Researcher: The target is the small ribosomal subunit protein bS20 from Thermotogota. Its site is a helical surface mixing lysines and arginines with hydrophobic side chains.

Target sequence: MAKSKSTIKRAEQALRKRRVNRSYKTRMKKAIKKVILAAKSGESDEELSEMVREAQALIDKAASKGVIHKNQAARRKSRLVKAVKVINSEA

Starting minibinder: NELKELIKEQIYKAEKLIEKIDYDDDFDDDLVFLEIIEIIQKGKNEFDKYKDSGASPMDYFLSIVISIEDLSKEKAKKILKEMIDFLKKKLAQ

Structure prediction before any mutation:
């Protein structure tokens, strides 16, 4: 059974949106890992603070684009800060 | 003793996260990544207080988790199970 033109166009738009959403997710994931690596390597509190702010901005950006739910964004931001704090209390 | 109780707590946390991963219909790899990092790092911090404990192996597990490009359910559980196996051996000493 052949699909309508509008059905095909909706499918194509959904695929494009998925690719764009994956790009935002990838940028967010890289920023999160960068923060964790910097905390483990003993970067200065000022540099870490800037990297955390950048990662949190990318998490918020992903939420504003609908890539993740805003409740998930809040959880990720909270967990990121928690993880950094735990790493920074390392003896 | 205190170290054995800390080891038991670390095992419990790891087992609970494995259960959470199995029960979730949607695997949130970013959240699980951060949860694993937190669990392993907290364990390291506590073990460091005893100087000869399992702190170095915790750094090894941290490095593995950080190095994974795409954290899947299977990879996350495998790392947690390997950590549990190490900790159970240490508890049995």
């Amino acid at each position: 059974m052949a699909k309508s033109k509008s059905t095909i166009k909706r499918a194509e738009q959904a695929l494009r949106k998925r690719r764009v959403n994956r790009s935002y997710k990838t940028r967010m994931k890289k920023a999160i890992k960068k923060v964790i690596l910097a905390a483990k390597s003993g970067e200065s509190d000022e540099e870490l603070s800037e990297m955390v702010r950048e990662a949190q901005a990318l998490i918020d950006k992903a939420a504003s684009k609908g890539v993740i739910h805003k409740n998930q964004a809040a959880r990720r931001k909270s967990r990121l800060v928690k993880a950094v704090k735990v790493i920074n209390s390392e003896a | 003793n205190e170290l054995k109780e800390l080891i038991k707590e670390q095992i419990y946390k790891a087992e609970k996260l494995i259960e959470k991963i199995d029960y979730d219909d949607d695997f949130d790899d970013d959240l699980v990544f951060l949860e694993i990092i937190e669990i392993i790092q907290k364990g390291k911090n506590e073990f460091d207080k005893y100087k000869d404990s399992g702190a170095s192996p915790m750094d090894y597990f941290l490095s593995i988790v950080i190095s994974i490009e795409d954290l899947s359910k299977e990879k996350a559980k495998k790392i947690l199970k390997e950590m549990i196996d190490f900790l159970k051996k240490k508890l049995a000493q």

Modeller: The structures and outcomes here come from computational prediction rather than measurement, so real binding may differ.

Researcher: Tell me whether L62F in the binder's third helix makes binding better or worse.

Modeller: Better, by prediction. L62 only grazes target K40, whereas F62 packs against target I36, K40 and I87. The larger ring probably fills space that leucine leaves open, although binder I37 loses its packing on I36. This variant becomes the parent sequence, the basis for the next trial.

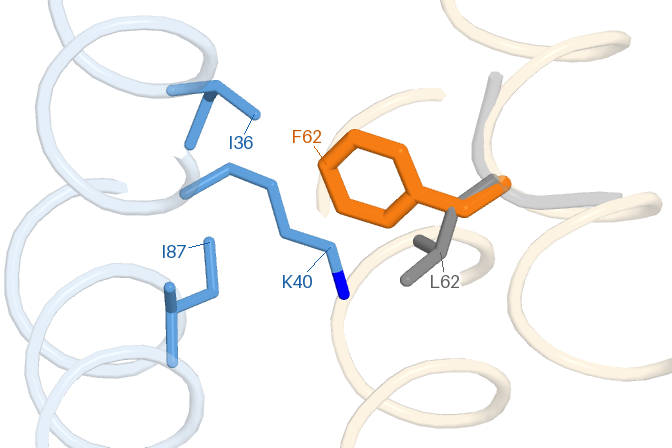
L62F beside target I36, K40 and I87, with the old side chain gray, the new one orange and target residues blue. Here and below, any dashes link polar atoms that lie close in one sampled model; the discussion ignores those that don't recur across predictions.

Researcher: How does I37L/E38L/I66R look for binding?

Modeller: Very poor in the prediction, with no reliable placement of the binder. In the parent, second-helix I37 has little contact and E38 forms salt bridges with target R79 and K82, while third-helix I66 rests on target I36 and L37. Losing those bridges or putting charge on that hydrophobic patch could each hurt. The parent stays.

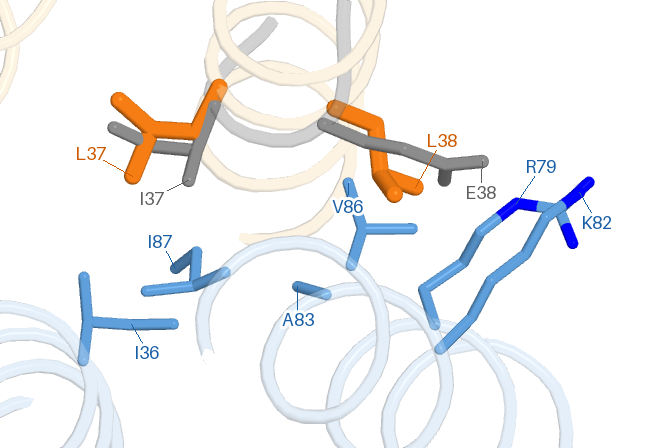
E38L and I37L with target I36, R79, K82, A83, V86 and I87.

Researcher: Is N45K/F62V/E69D a stronger binder than the parent, or a weaker one?

Modeller: A much weaker one, as modelled, and it is dropped. K45 gains packing on target V86 and I87, and loop residue 69 stays marginal. But V62 keeps only target K40, and binder Q41 loses its hold on K40 and V86. Removing the ring is a plausible cause, though not an isolated one.

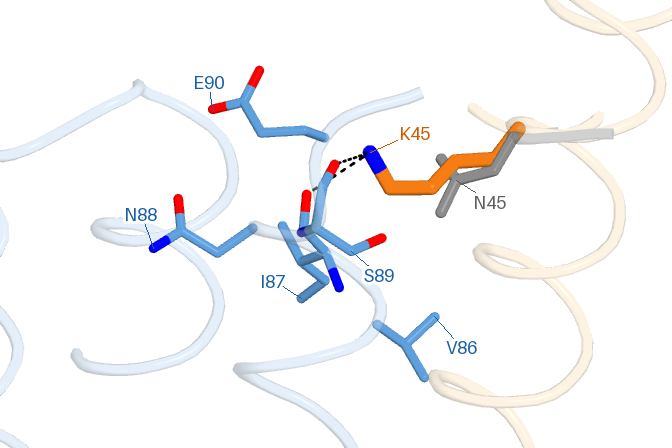
N45K near target V86, I87, S89 and E90.

Researcher: Does D28E/F33A/L34Q leave binding better or worse?

Modeller: Far worse, by prediction, so the parent stands. Loop residue 28 still pairs with target R76. In the second helix, A33 loses the ring's packing on target I32 and K33, and polar Q34 gives up target I32 and L80. Thinning this hydrophobic cluster probably costs most, but the substitutions come together.

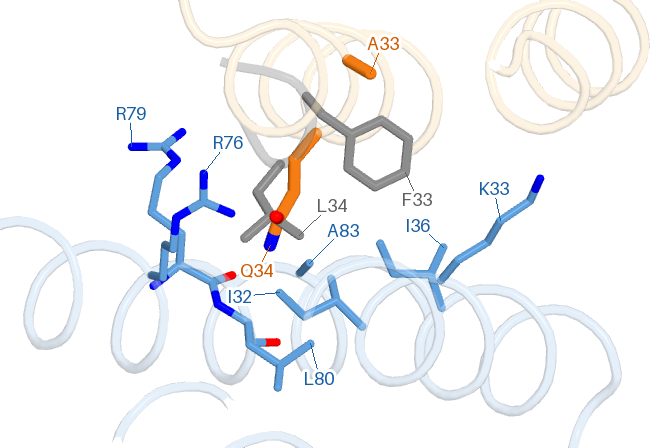
L34Q and F33A with target I32, K33, I36, R79 and L80.

Researcher: What is the outlook for E35D?

Modeller: Promising: predicted binding improves. In the second helix, E35 merely lies against target R79, while D35 forms a salt bridge with it, and binder E38 gives up its own. The shorter acid seems to place its charge more suitably. D35 joins the parent.

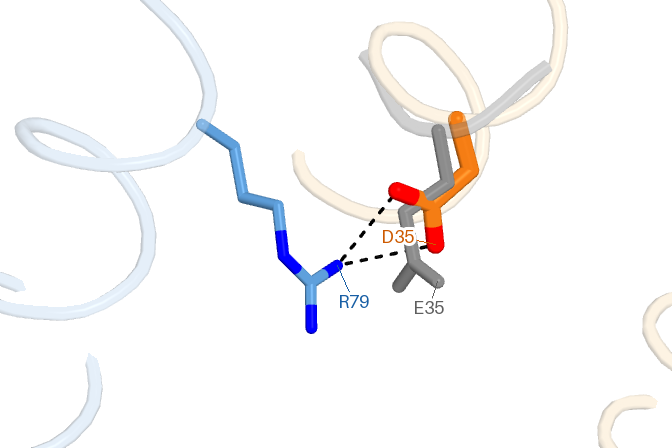
E35D beside target R79.

Researcher: Is the D24G variant stronger or weaker?

Modeller: Neither; it is expected to bind equivalently. This loop position makes no lasting target contact with either residue. The parent keeps D24.

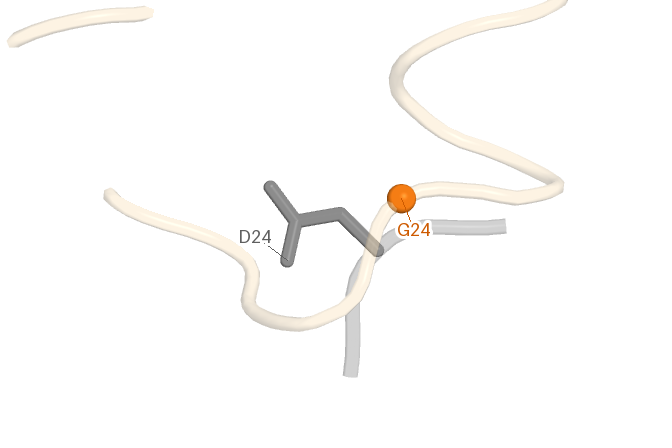
D24G, with no target residue near enough to draw.

Researcher: Tell me whether K42R helps or hurts.

Modeller: Neither; predicted binding looks about equal. Both side chains reach from the second helix to pack on target V86, and both put positive charge near target K82. The parent is unchanged.

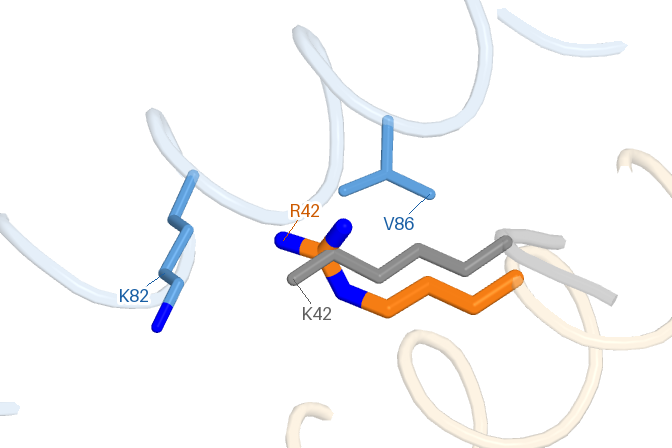
K42R with target K82 and V86.

Researcher: How does K20A look?

Modeller: Unremarkable, with modelled binding essentially unchanged. Alanine removes a first-helix positive charge near target R79 and makes no steady contact. Any repulsion there seems minor, and K20 stays.

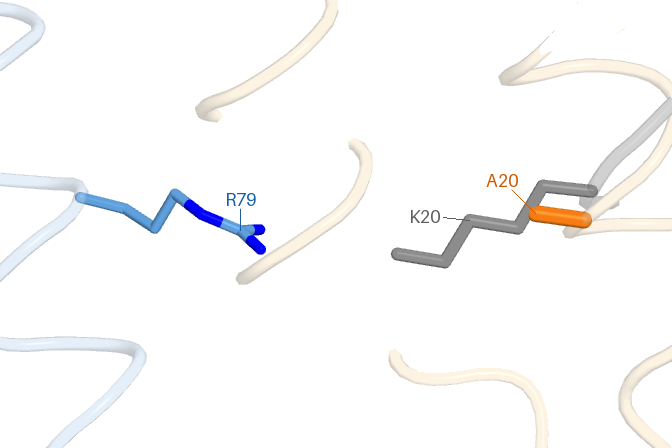
K20A near target R79.

Researcher: Which describes E38I/K42R/S56A, stronger or weaker?

Modeller: Stronger, in the prediction. I38 trades a salt bridge with target K82 for packing across target R79, K82 and A83, where the basic residues' long carbon stems can accommodate a hydrophobic partner. Binder Q41 also gains a hydrogen bond to target E90. K42R alone is neutral and third-helix position 56 makes no steady contact, so E38I is the likeliest contributor, though it is not isolated. All three enter the parent.

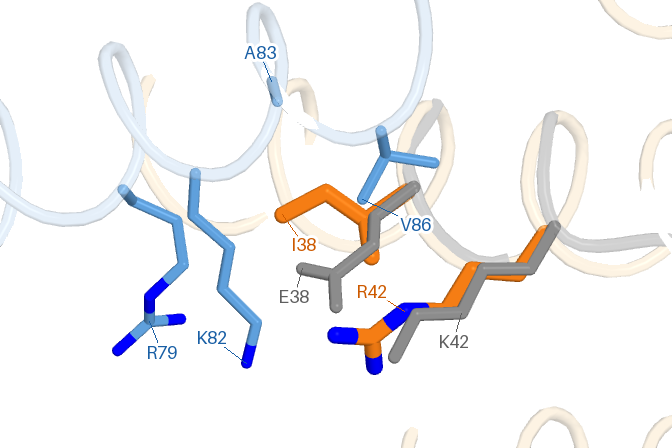
E38I and K42R with target R79, K82, A83 and V86.

Researcher: Is binding better or worse with N45S?

Modeller: Neither; the prediction is about level. From the second helix, N45 hydrogen-bonds to target S89 and the backbone of V86, while the shorter serine holds neither. Those bonds appear dispensable, but the parent retains N45.

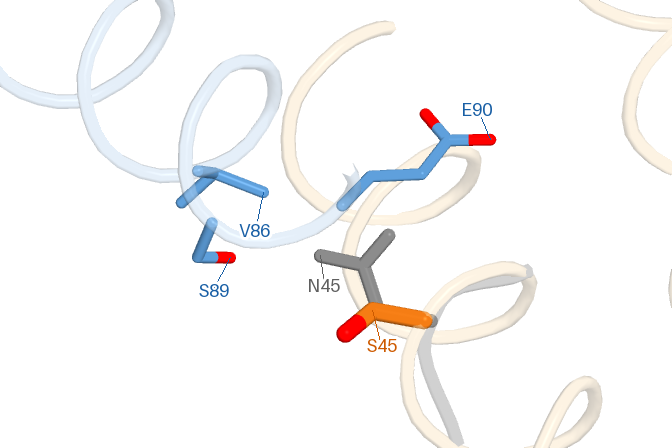
N45S near target V86, S89 and E90.

Researcher: How does I68A fare?

Modeller: Expected binding hardly moves. This loop residue hydrogen-bonds to target K33 through its backbone, which alanine does too. I68 remains.

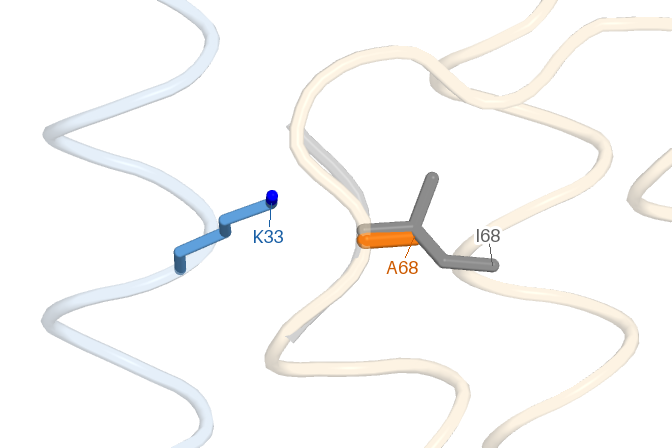
I68A beside target K33.

Researcher: Does L34F/I38L/Q41P make a stronger or weaker binder?

Modeller: A far weaker one by prediction, with no trustworthy binding arrangement, so it is set aside. In the parent, L34 nestles among target I32, I36, R79 and L80, I38 covers target A83, and Q41 hydrogen-bonds to target K40 and E90. A ring might crowd position 34, and proline could disrupt the second helix, but the blame cannot be divided.

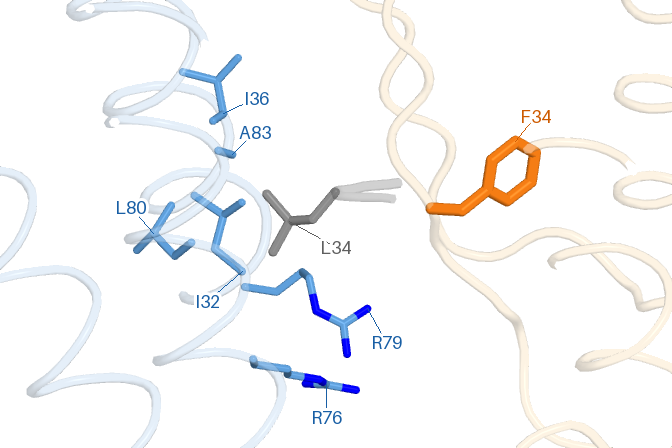
L34F overlaid on the parent's pose, with target I32, I36, R79 and L80.

Researcher: Tell me whether E69S is better or worse.

Modeller: Neither, as modelled. Glutamate and serine both just brush target K33, so the loop's acid seems to add little. The parent keeps E69.

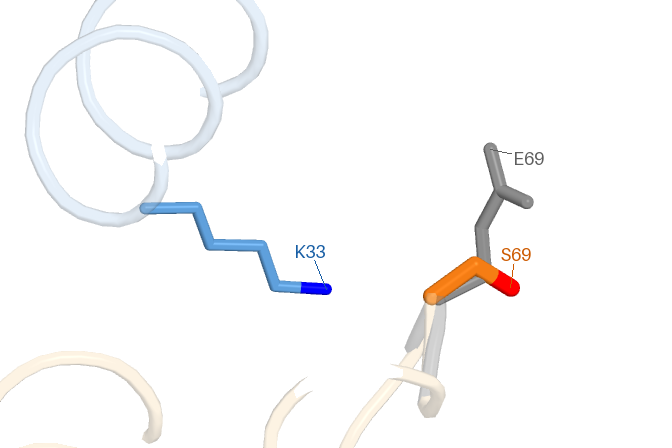
E69S near target K33.

Researcher: How does L31I/L34I/Q41D look?

Modeller: Very poor; predicted binding deteriorates sharply and the binder's placement is uncertain. The parent's L31 lies on target R75 and R79, and L34 fills the hydrophobic patch. Isoleucine branches nearer the backbone and may fit these spots badly, while D41 would bring an acid toward target E90. Any of these could matter, and none is kept.

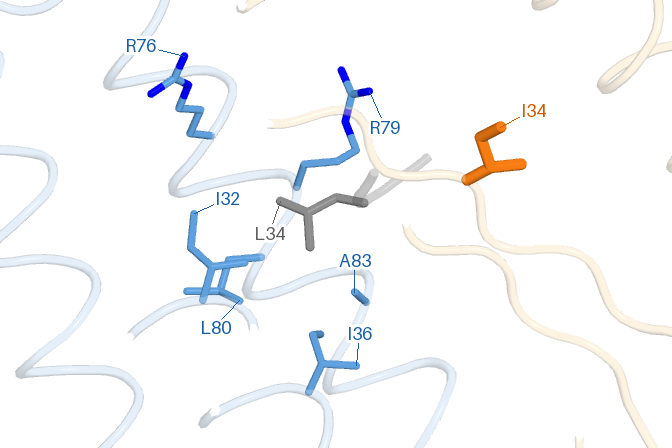
L34I overlaid on the parent's pose, with target I32, I36, R79 and L80.

Researcher: Is E69K stronger or weaker than the parent?

Modeller: Neither; computed binding is equivalent. Lysine also only skims target K33, and even reversing the charge makes little difference. E69 stays.

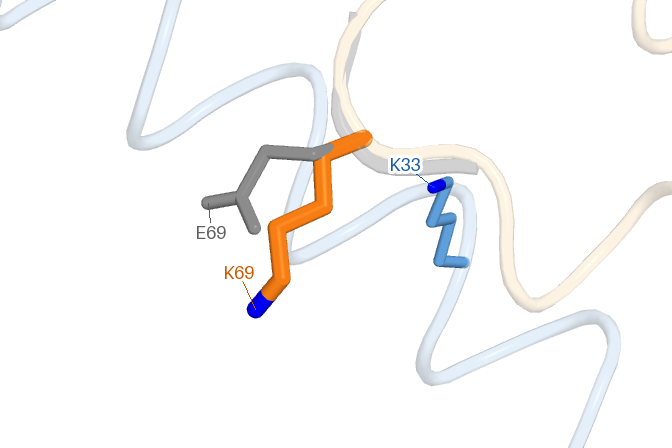
E69K near target K33.

Researcher: Does L31K leave binding better or worse?

Modeller: Worse, by prediction. L31 packs on target R75 and R79, whereas K31 finds no steady contact and the binder sits differently. The arginines probably welcome a nonpolar neighbour but repel another positive charge. The parent keeps leucine.

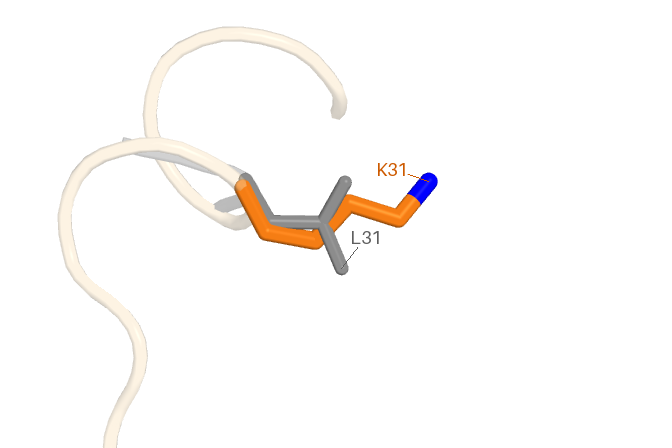
L31K with the parent overlaid on the new pose and no target residue near enough to draw.

Researcher: What about binding with D30E?

Modeller: Essentially unchanged in the prediction. Early in the second helix, D30 forms salt bridges with target K29 and R76. E30 keeps the one to K29, while binder D29 picks up R76, perhaps compensating. D30 is retained.

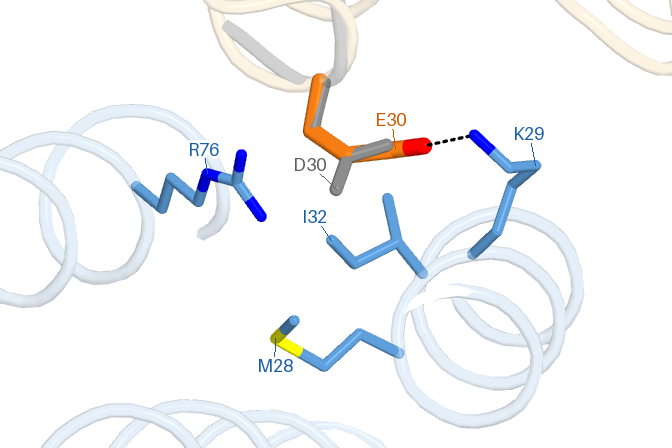
D30E with target M28, K29, I32 and R76.

Researcher: Which design is best overall?

Modeller: The one carrying E35D/E38I/K42R/S56A/L62F. It is predicted to bind far better than the start, with a confidently modelled interface.

Final sequence: NELKELIKEQIYKAEKLIEKIDYDDDFDDDLVFLDIIIIIQRGKNEFDKYKDSGAAPMDYFFSIVISIEDLSKEKAKKILKEMIDFLKKKLAQ

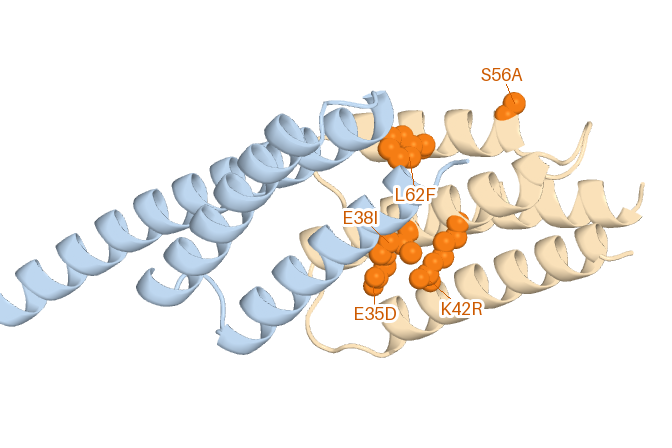
The final complex, target pale blue and binder pale orange, with side chains that differ from the start as orange spheres.

Researcher: What does this target want from a binder?

Modeller: The predictions favor a hydrophobic centre bordered by acids. Binder F33, L34 and I66 cover the patch formed by target I32, I36, L37 and L80, and an aromatic ring at 62 spans target I36, K40 and I87. Nonpolar L31 and I38 lie along the target's basic side chains. Acids at binder 28 to 30 meet target K29 and R76, aspartate suits 35 opposite target R79, and polar Q41 links target K40 and E90.

The predictions argue against lysine at binder 31. They also discourage combinations that shrink, reshape or add polarity to the hydrophobic centre, or put proline or an acid at 41, though those effects are not separated. Binder positions 20, 24, 42, 45, 68 and 69 tolerate the substitutions tried, with little predicted gain or loss.